The target is the tail terminator from Victivallales, possibly a single domain of it: MSAVAIERVLTQWTAEVLGRTVDTDICRGGIPAGKKNFVSVMLGGEIPDSRIGPRTWNLQILGRFVSRDDALEMLDRLAGAVPFYDLETGGVRIVSLVPRGGGEPYPAGGNGALGWNASANFEVSALLTNPDR

The starting binder is a nanobody (VHH) of 117 residues: DVQLVESGGGVVQPGGSLRLSCVASGYSLSSFIVGWYRQAPGKEREKVAHILPSGMRGYADSAKGRFTISRDESKNTVYLQMNSLRPEDTAAYYCRAEDMRRGLDYWGQGTLVTVSS

Computed backbone of the complex, before any changes:
């Protein structure tokens, strides 16, 4: 069972929804120090469930931008892309993405001198669909 | 300049099937996010399904398990196969093609789907 595989699928999905390129202006695991106009996709801790079936994680999509308008655009695009479910690729099936907070851009460095941040947070249900590989 | 033309709508009984087509001219749809949207009378337009440039597909909860989006690149066409149709699927259905890198956003004219007994 690989949270990394789920995170990679969701990073590629996010990149296509936002028109971004993995390892150029979107990546897994955090925004590099000093970067703006950059998005990160982070799969957080699994939410424990004793039943067999899809497992659940917390997901954060975080962006940092020069302008507040660009941060709003990211949030708008992500809101319009959900609730889309049942994505299957790379041996992973994303059963659901459910919004769980975030929303409004907030300034970095006081009045936005270090940019504008925005976060979209989700509960993700997923399972592996490639039992042999 | 891209033009999108939808077809395949009509009147069907509950439980029936329809296949919608969205044919594009101008640009290849392979670089676009292509979605099917619908608008019932008096309601806001809602996304039903999309297909991403990589071929990843997503569906609204109301469509999951009943609808399938697909793309035929040789015909520059995106399809929505709609099975097990219900009266609440009655709407005008629209194709939308977006290229996020270029800021392009095109809509088709729509095709009507009516599901009634």
């Amino acid at each position: 069972m690989s949270a990394v595989a789920i995170e990679r699928v969701l990073t590629q999905w996010t990149a296509e929804v936002l028109g971004r390129t993995v390892d150029t202006d979107i990546c897994r695991g955090g925004i590099p120090a000093g970067k703006k106009n950059f998005v990160s996709v982070m799969l957080g801790g699994e939410i424990p469930d004793s039943r067999i079936g899809p497992r659940t994680w917390n997901l954060q999509i975080l962006g940092r931008f020069v302008s507040r308008d660009d941060a709003l655009e990211m949030l708008d695009r992500l809101a319009g892309a959900v609730p889309f479910y049942d994505l299957e690729t790379g041996g992973v099936r994303i059963v659901s993405l459910v919004p769980r907070g975030g929303g409004e851009p907030y300034p970095a460095g006081g009045n936005g001198a270090l940019g504008w941040n925005a976060s979209a947070n989700f509960e993700v249900s997923a399972l592996l669909t490639n039992p042999d590989r | 300049d891209v033009q999108l033309v939808e077809s395949g709508g009509g009147v069907v009984q509950p439980g029936g099937s329809l296949r919608l087509s969205c044919v594009a001219s101008g640009y290849s749809l392979s670089s676009f996010i292509v979605g099917w949207y619908r608008q019932a009378p008096g309601k806001e337009r809602e996304k039903v399904a999309h297909i991403l440039p990589s071929g990843m597909r997503g569906y609204a909860d109301s469509a999951k398990g009943r609808f399938t989006i697909s793309r035929d690149e040789s015909k520059n066409t995106v399809y929505l196969q709609m099975n097990s149709l219900r009266p609440e699927d009655t709407a005008a259905y629209y194709c939308r093609a977006e290229d996020m890198r270029r800021g392009l956003d095109y809509w088709g004219q729509g095709t009507l789907v009516t599901v009634s007994s």

The site spans two helical stretches of the target, a loop and a neighbouring strand. The binder's CDR2 lies against target Q12, W13 and E16, while CDR3 reaches helical R77 and the loop from G19 to T21. From the binder's framework, K47 hydrogen-bonds to the backbone of target G80, and D61 and K64 rest on target Y85.

All structures and binding outcomes here are predicted, and none is measured. Numbering runs sequentially along each chain, without an antibody scheme. Each mutant is made from and compared with the template, the best binder so far.

The first mutant is M56→K, in CDR2, where methionine lies against target Q12 and W13. The modelled interaction gets much weaker, and the binder can no longer be placed reliably. Lysine is similar in length but ends in a charge, which is probably costly to shield from water beside a tryptophan ring.

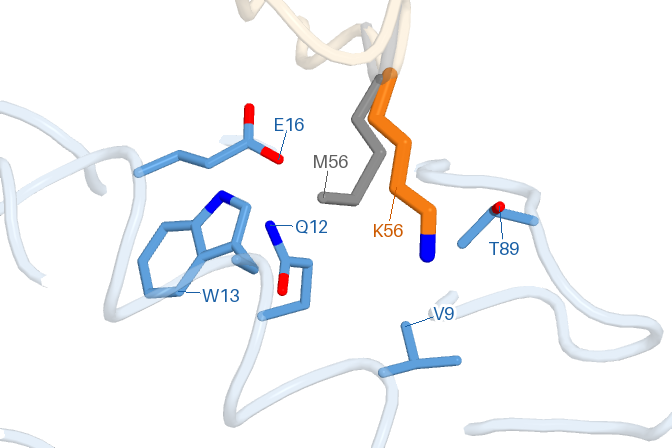
M56→K is overlaid on the template's pose near target Q12, W13 and E16, with the old side chain gray, the new one orange and target residues blue. Here and below, any dashes link polar atoms that lie close in one sampled model; some don't hold up in repeat predictions, and the text doesn't count them.

Next, L52→F + M100→K changes a CDR2 leucine that touches target E16 and a CDR3 methionine that touches target G19 and R77. The result is a far weaker modelled interaction, with no dependable binding geometry. Lysine may be repelled by R77, although its effect cannot be separated from that of the phenylalanine.

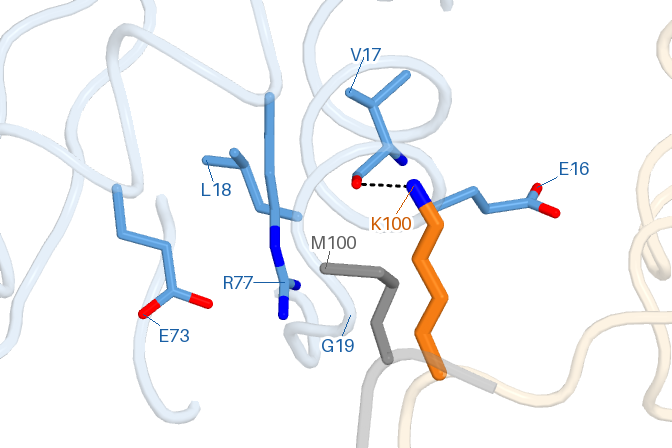
M100→K is shown with target E16 to G19, E73 and R77.

E98→F replaces the CDR3 glutamate that forms a salt bridge with target R77. The modelled interaction weakens sharply, and the prediction settles on no clear complex. The substitution both removes a charge and adds a bulky hydrophobic ring, so a poor fit for the ring could explain the loss without the salt bridge being essential.

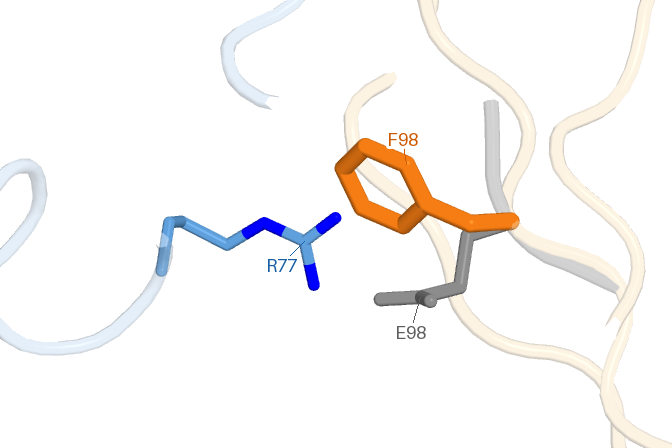
E98→F is overlaid on the template's pose beside target R77.

In H50→W + L52→H, both positions belong to CDR2: H50 grazes target A81, and L52 rests on target E16. This mutant has a much weaker modelled interaction and an uncertain placement. Tryptophan might crowd the interface, or histidine might be a poor stand-in for leucine's nonpolar surface.

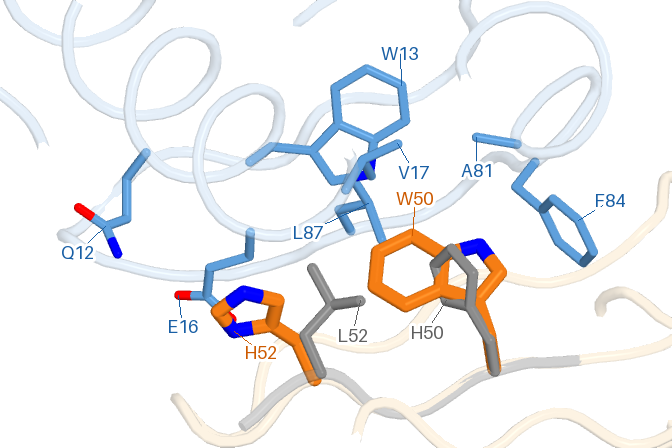
H50→W + L52→H is overlaid on the template's pose near target W13, E16, A81 and F84.

I33→L + S54→Y alters a CDR1 isoleucine that brushes target E16, V17 and R77, and a CDR2 serine that hydrogen-bonds to E16 through both backbone and side chain. The modelled interaction becomes far weaker, leaving no trustworthy structure to inspect. Tyrosine probably cannot put its hydroxyl where the much shorter serine does, though the leucine may also contribute.

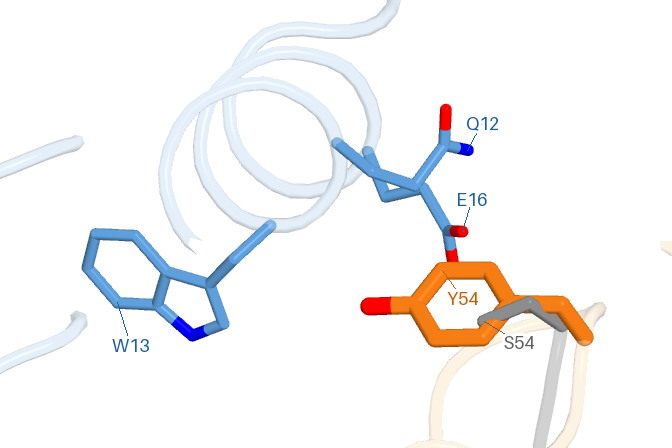
S54→Y is overlaid on the template's pose with target Q12, W13 and E16.

G58→V + Y59→R changes the end of CDR2, where glycine lightly touches target F84 and Y85, and tyrosine skims target P83 to Y85. The modelled interaction gets stronger, and this mutant becomes the template.

V58 now nestles against target F84 and L87. R59 makes a backbone-to-backbone hydrogen bond with target D86 and salt bridges with D86 and E88, though it also approaches the positive R93. Binder R57 gains a backbone bond to target E88, while binder E98 loses its bridge to R77 and binder M100 leaves G19. Hydrophobic filling and charge pairing along the strand plausibly outweigh those losses, but neither substitution can be credited alone.

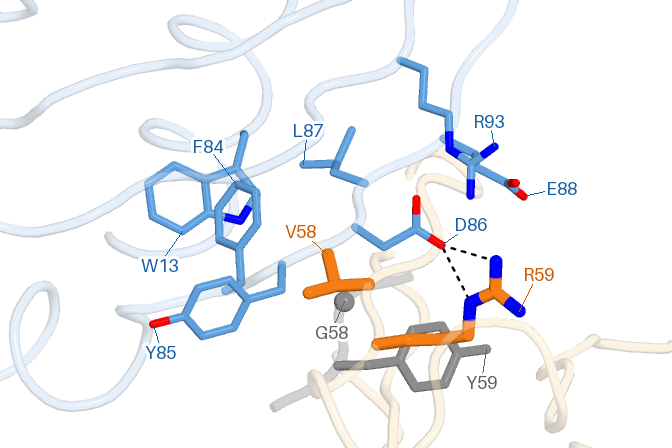
G58→V + Y59→R is shown with target F84 to E88, W13 and R93.

M100→N puts a short amide in place of a methionine that now lies against target V17 and R77. The modelled interaction is essentially unchanged, so the template keeps methionine. Asparagine still touches R77 and hydrogen-bonds to the backbone of V17, and binder R59 gains a backbone bond with target Y85. A polar contact seems to compensate for the lost packing.

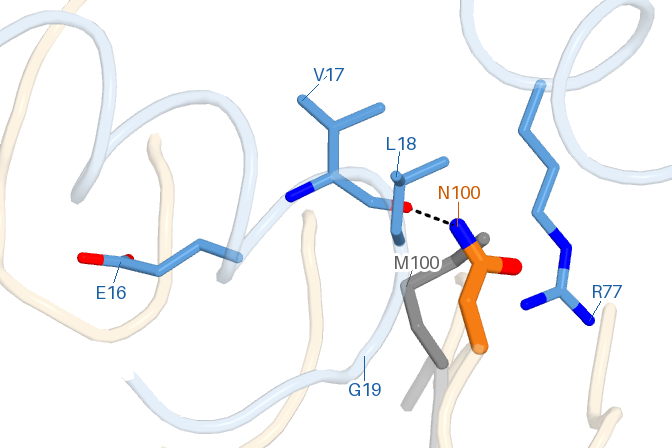
M100→N is shown with target E16 to G19 and R77.

L52→V + P53→V replaces adjacent CDR2 residues, the leucine touching target W13 and E16 and the proline touching E16. A much weaker modelled interaction follows, without a credible docked arrangement. Valine has less reach than leucine, and removing proline frees the backbone, so either change could loosen the loop's fit against the helix.

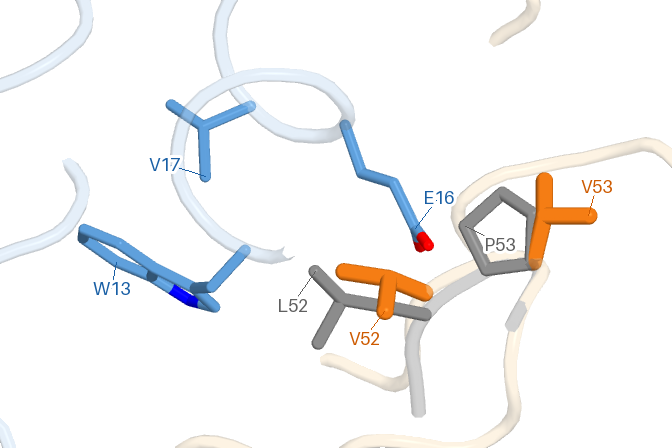
L52→V + P53→V is shown with target W13, E16 and V17.

G103→D adds an acidic side chain at a CDR3 position with no consistent target contact. The modelled interaction strengthens, and D103 joins the template. The aspartate makes only glancing contact with target R77. Attraction between opposite charges or a less flexible loop might help, but so light a contact does not establish the cause.

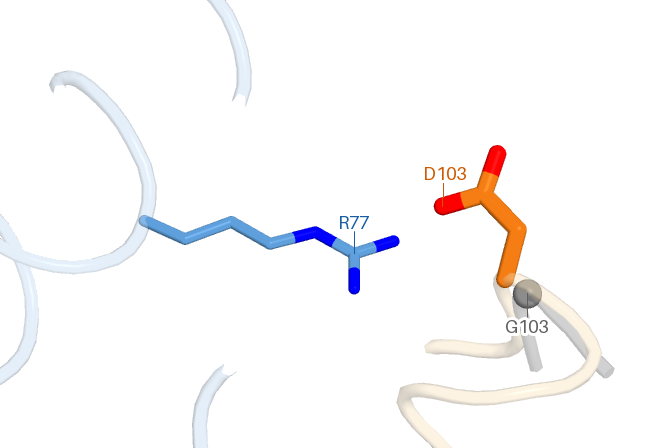
G103→D is shown beside target R77.

With L52→Y, the leucine against target W13 and E16 gives way to an aromatic ring bearing a hydroxyl. The modelled interaction grows stronger, and the substitution is carried forward.

Y52 hydrogen-bonds to W13 and covers W13, E16 and V17. Binder K47 gains a bond to the backbone of target V82, and binder M56 reaches E16. Meanwhile, binder R59 loses both its backbone bond to target D86 and its proximity to R93, and binder M100 leaves V17. Broader packing with a polar anchor is the likely benefit. The earlier phenylalanine came with M100→K, so it does not isolate the hydroxyl's role.

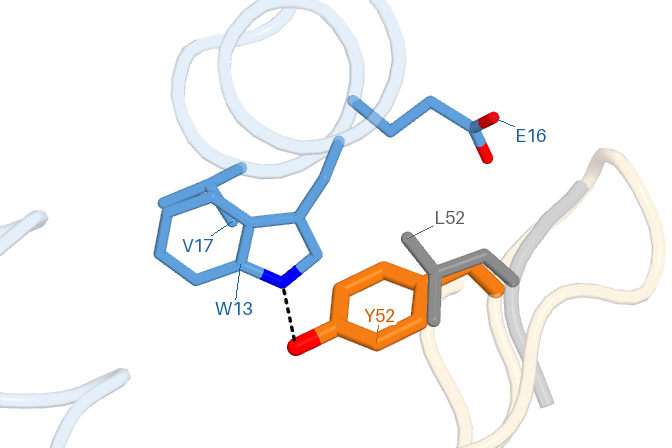
L52→Y is shown with target W13, E16 and V17.

S54→L + M100→T exchanges the serine hydrogen-bonded to target E16 and the methionine resting on target R77. The modelled interaction is far weaker. L54 keeps the backbone bond and lies against target Q12 and E16, but the side-chain hydrogen bond is gone, while T100 still touches R77. The missing serine hydroxyl is the likelier cause, although threonine's branching could also disturb CDR3.

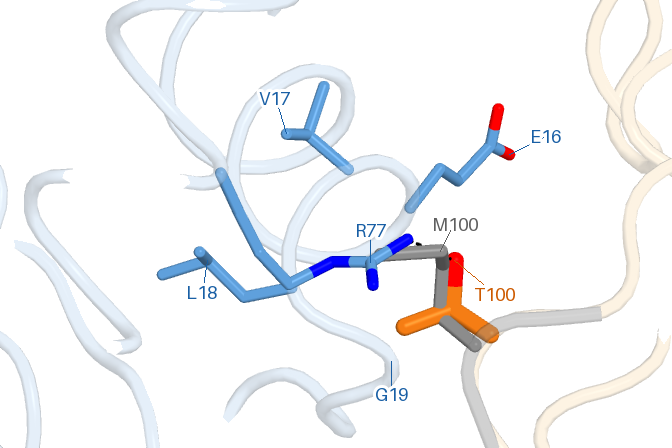
M100→T is shown with target E16 to G19 and R77.

S54→A + V58→F trims that same serine beside target E16 and enlarges the valine that meets target F84 and L87. Together they greatly weaken the modelled interaction, and the binder's position becomes unclear. Alanine has no hydroxyl to offer E16, and phenylalanine may be too large for the space valine fills.

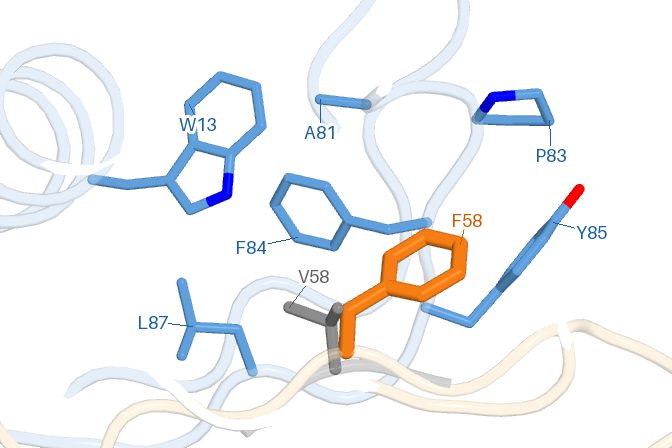
V58→F is overlaid on the template's pose near target W13, F84, Y85 and L87.

V58→M changes only the valine against target F84 and L87. The modelled interaction gets much weaker. Methionine retains F84 but loses L87, and binder Y52 and M56 lose touch with target V17 and E16, respectively. Backbone bonds from binder R57 and R59 to target E88 and D86 appear, but R59 again nears the like charge of R93. Compact, branched valine apparently lets CDR2 sit against helix and strand at once, whereas a longer chain shifts it.

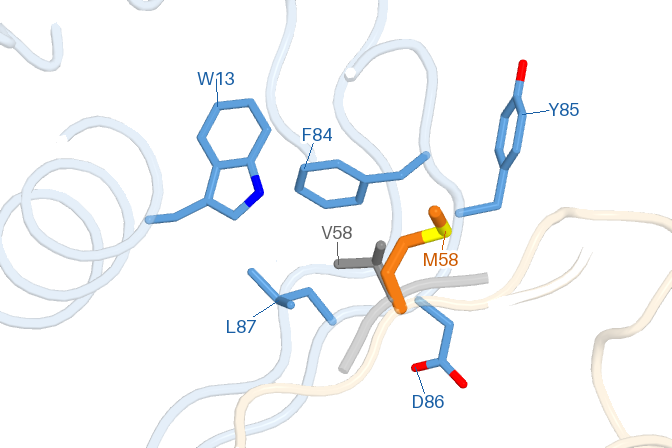
V58→M is shown with target W13 and F84 to L87.

R57→T + E98→Q neutralizes a CDR2 arginine that brushes target D86 and L87, and a CDR3 glutamate that by now has no stable target contact. The modelled interaction gets stronger, and both substitutions enter the template.

T57 touches the same residues just as lightly, and Q98 still has no steady partner. Elsewhere, binder M100 regains target V17 and forms a backbone hydrogen bond to R77, while binder M56 leaves E16. The benefit may come indirectly from how the loops settle, and it cannot be assigned to either substitution.

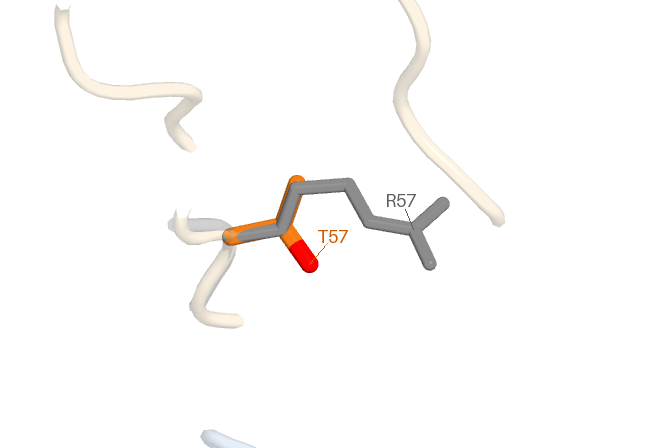
R57→T is shown with no target residue near enough to be drawn.

I33→R + S54→K places positive charges where isoleucine grazes target E16 and V17 and serine hydrogen-bonds to E16. The modelled interaction turns out far weaker. R33 only skims target G80 and A81. K54 touches E16 and keeps the backbone bond, but no salt bridge replaces the serine's side-chain bond. Binder M56 regains E16, whereas binder P53 and R101 lose their packing against E16 and R20, respectively. A nearby opposite charge seems to offer little when long side chains have the wrong geometry to pair with it.

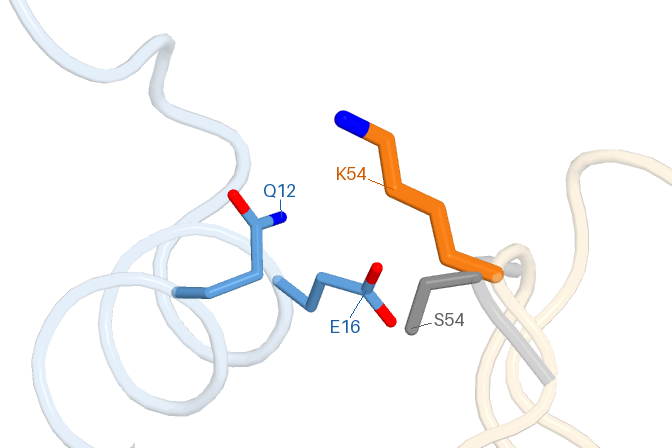
S54→K is shown with target Q12 and E16.

I33→K alone replaces the isoleucine at the edge of target E16 and V17. This weakens the modelled interaction. Lysine makes faint contact with target A81, and although binder M56 gains E16, binder P53 loses E16 and M100 loses V17. Isoleucine may therefore support the neighbouring loops despite touching little of the target itself.

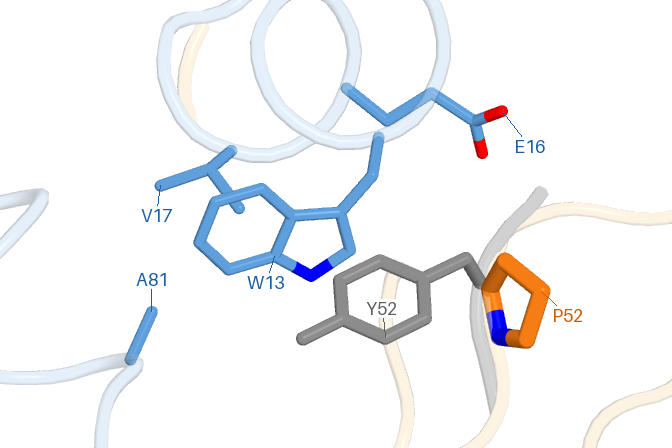
Y52→P is overlaid on the template's pose near target W13, E16, V17 and A81.

That lysine mutant is preceded in the run by Y52→P, made from the same template, which removes the tyrosine that hydrogen-bonds to target W13 and covers W13, E16 and V17. The modelled interaction weakens greatly, and no reliable complex emerges. Proline offers neither the aromatic surface nor the hydroxyl, and next to binder P53 it probably distorts the loop.

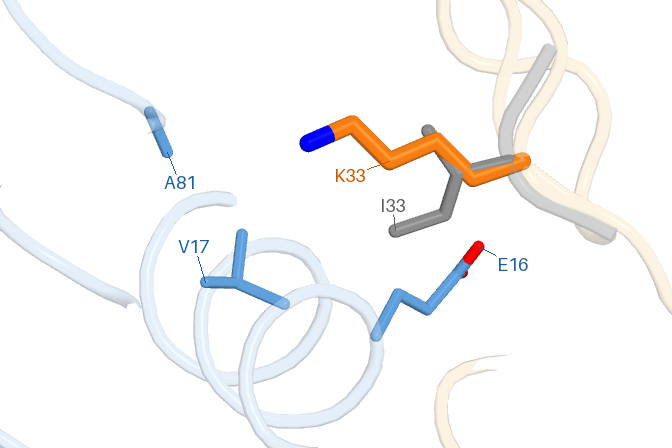
I33→K is shown with target E16, V17 and A81.

Y52→L restores the original leucine in place of the tyrosine on target W13, E16 and V17. The modelled interaction gets weaker. Leucine still touches W13 and E16, but the hydrogen bond to W13 and the contact with V17 disappear, as does binder K47's bond to target V82. This reversal supports the inference that tyrosine's reach and hydroxyl suit the site.

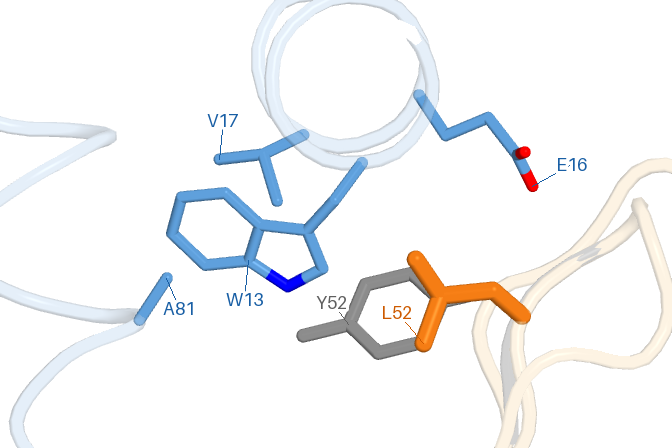
Y52→L is shown with target W13, E16, V17 and A81.

The best design overall carries L52→Y + R57→T + G58→V + Y59→R + E98→Q + G103→D. Its modelled interaction is far stronger than that of the starting binder, and its interface is predicted with confidence.

Its sequence is: DVQLVESGGGVVQPGGSLRLSCVASGYSLSSFIVGWYRQAPGKEREKVAHIYPSGMTVRADSAKGRFTISRDESKNTVYLQMNSLRPEDTAAYYCRAQDMRRDLDYWGQGTLVTVSS

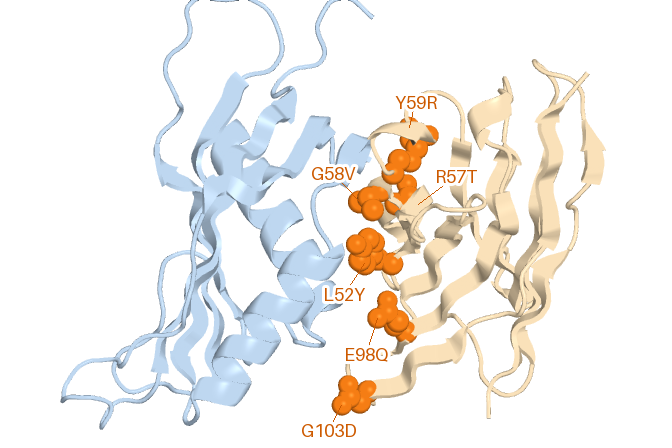
The whole final complex is shown with the target pale blue, the binder pale orange and the side chains that differ from the start as orange spheres.

The predictions favor a binder whose CDR2 spans the target's helix and strand. On the helix side, that means tyrosine at binder position 52 to bond with target W13, with P53 and the small hydroxyl of S54 against target E16. Uncharged M56 lies among target Q12, W13, L87 and T89. On the strand side, they favor compact V58 against target F84 and L87, together with R59, which pairs with the charge of target D86 and the backbone of Y85.

In CDR3, the favored design has M100 against target V17 and R77, where asparagine does about as well in an earlier template, and R101 along the target's G19 to T21 loop. Acidic D103 ends up in a salt bridge with R77, despite the nearby negative charge of target E73. Framework K47 bonds to the backbone of target G80 and V82, while D61 and K64 rest on target Y85, though these residues and R101 are never varied. Neutral polar residues at binder positions 57 and 98 are favored as a pair.

The predictions argue against lysine at binder positions 33 and 56, proline or a return to leucine at 52, methionine at 58 and phenylalanine at 98. They also favor leaving S54 alone: every mutant that replaces it has a much weaker modelled interaction, although each carries a second substitution that may share the blame.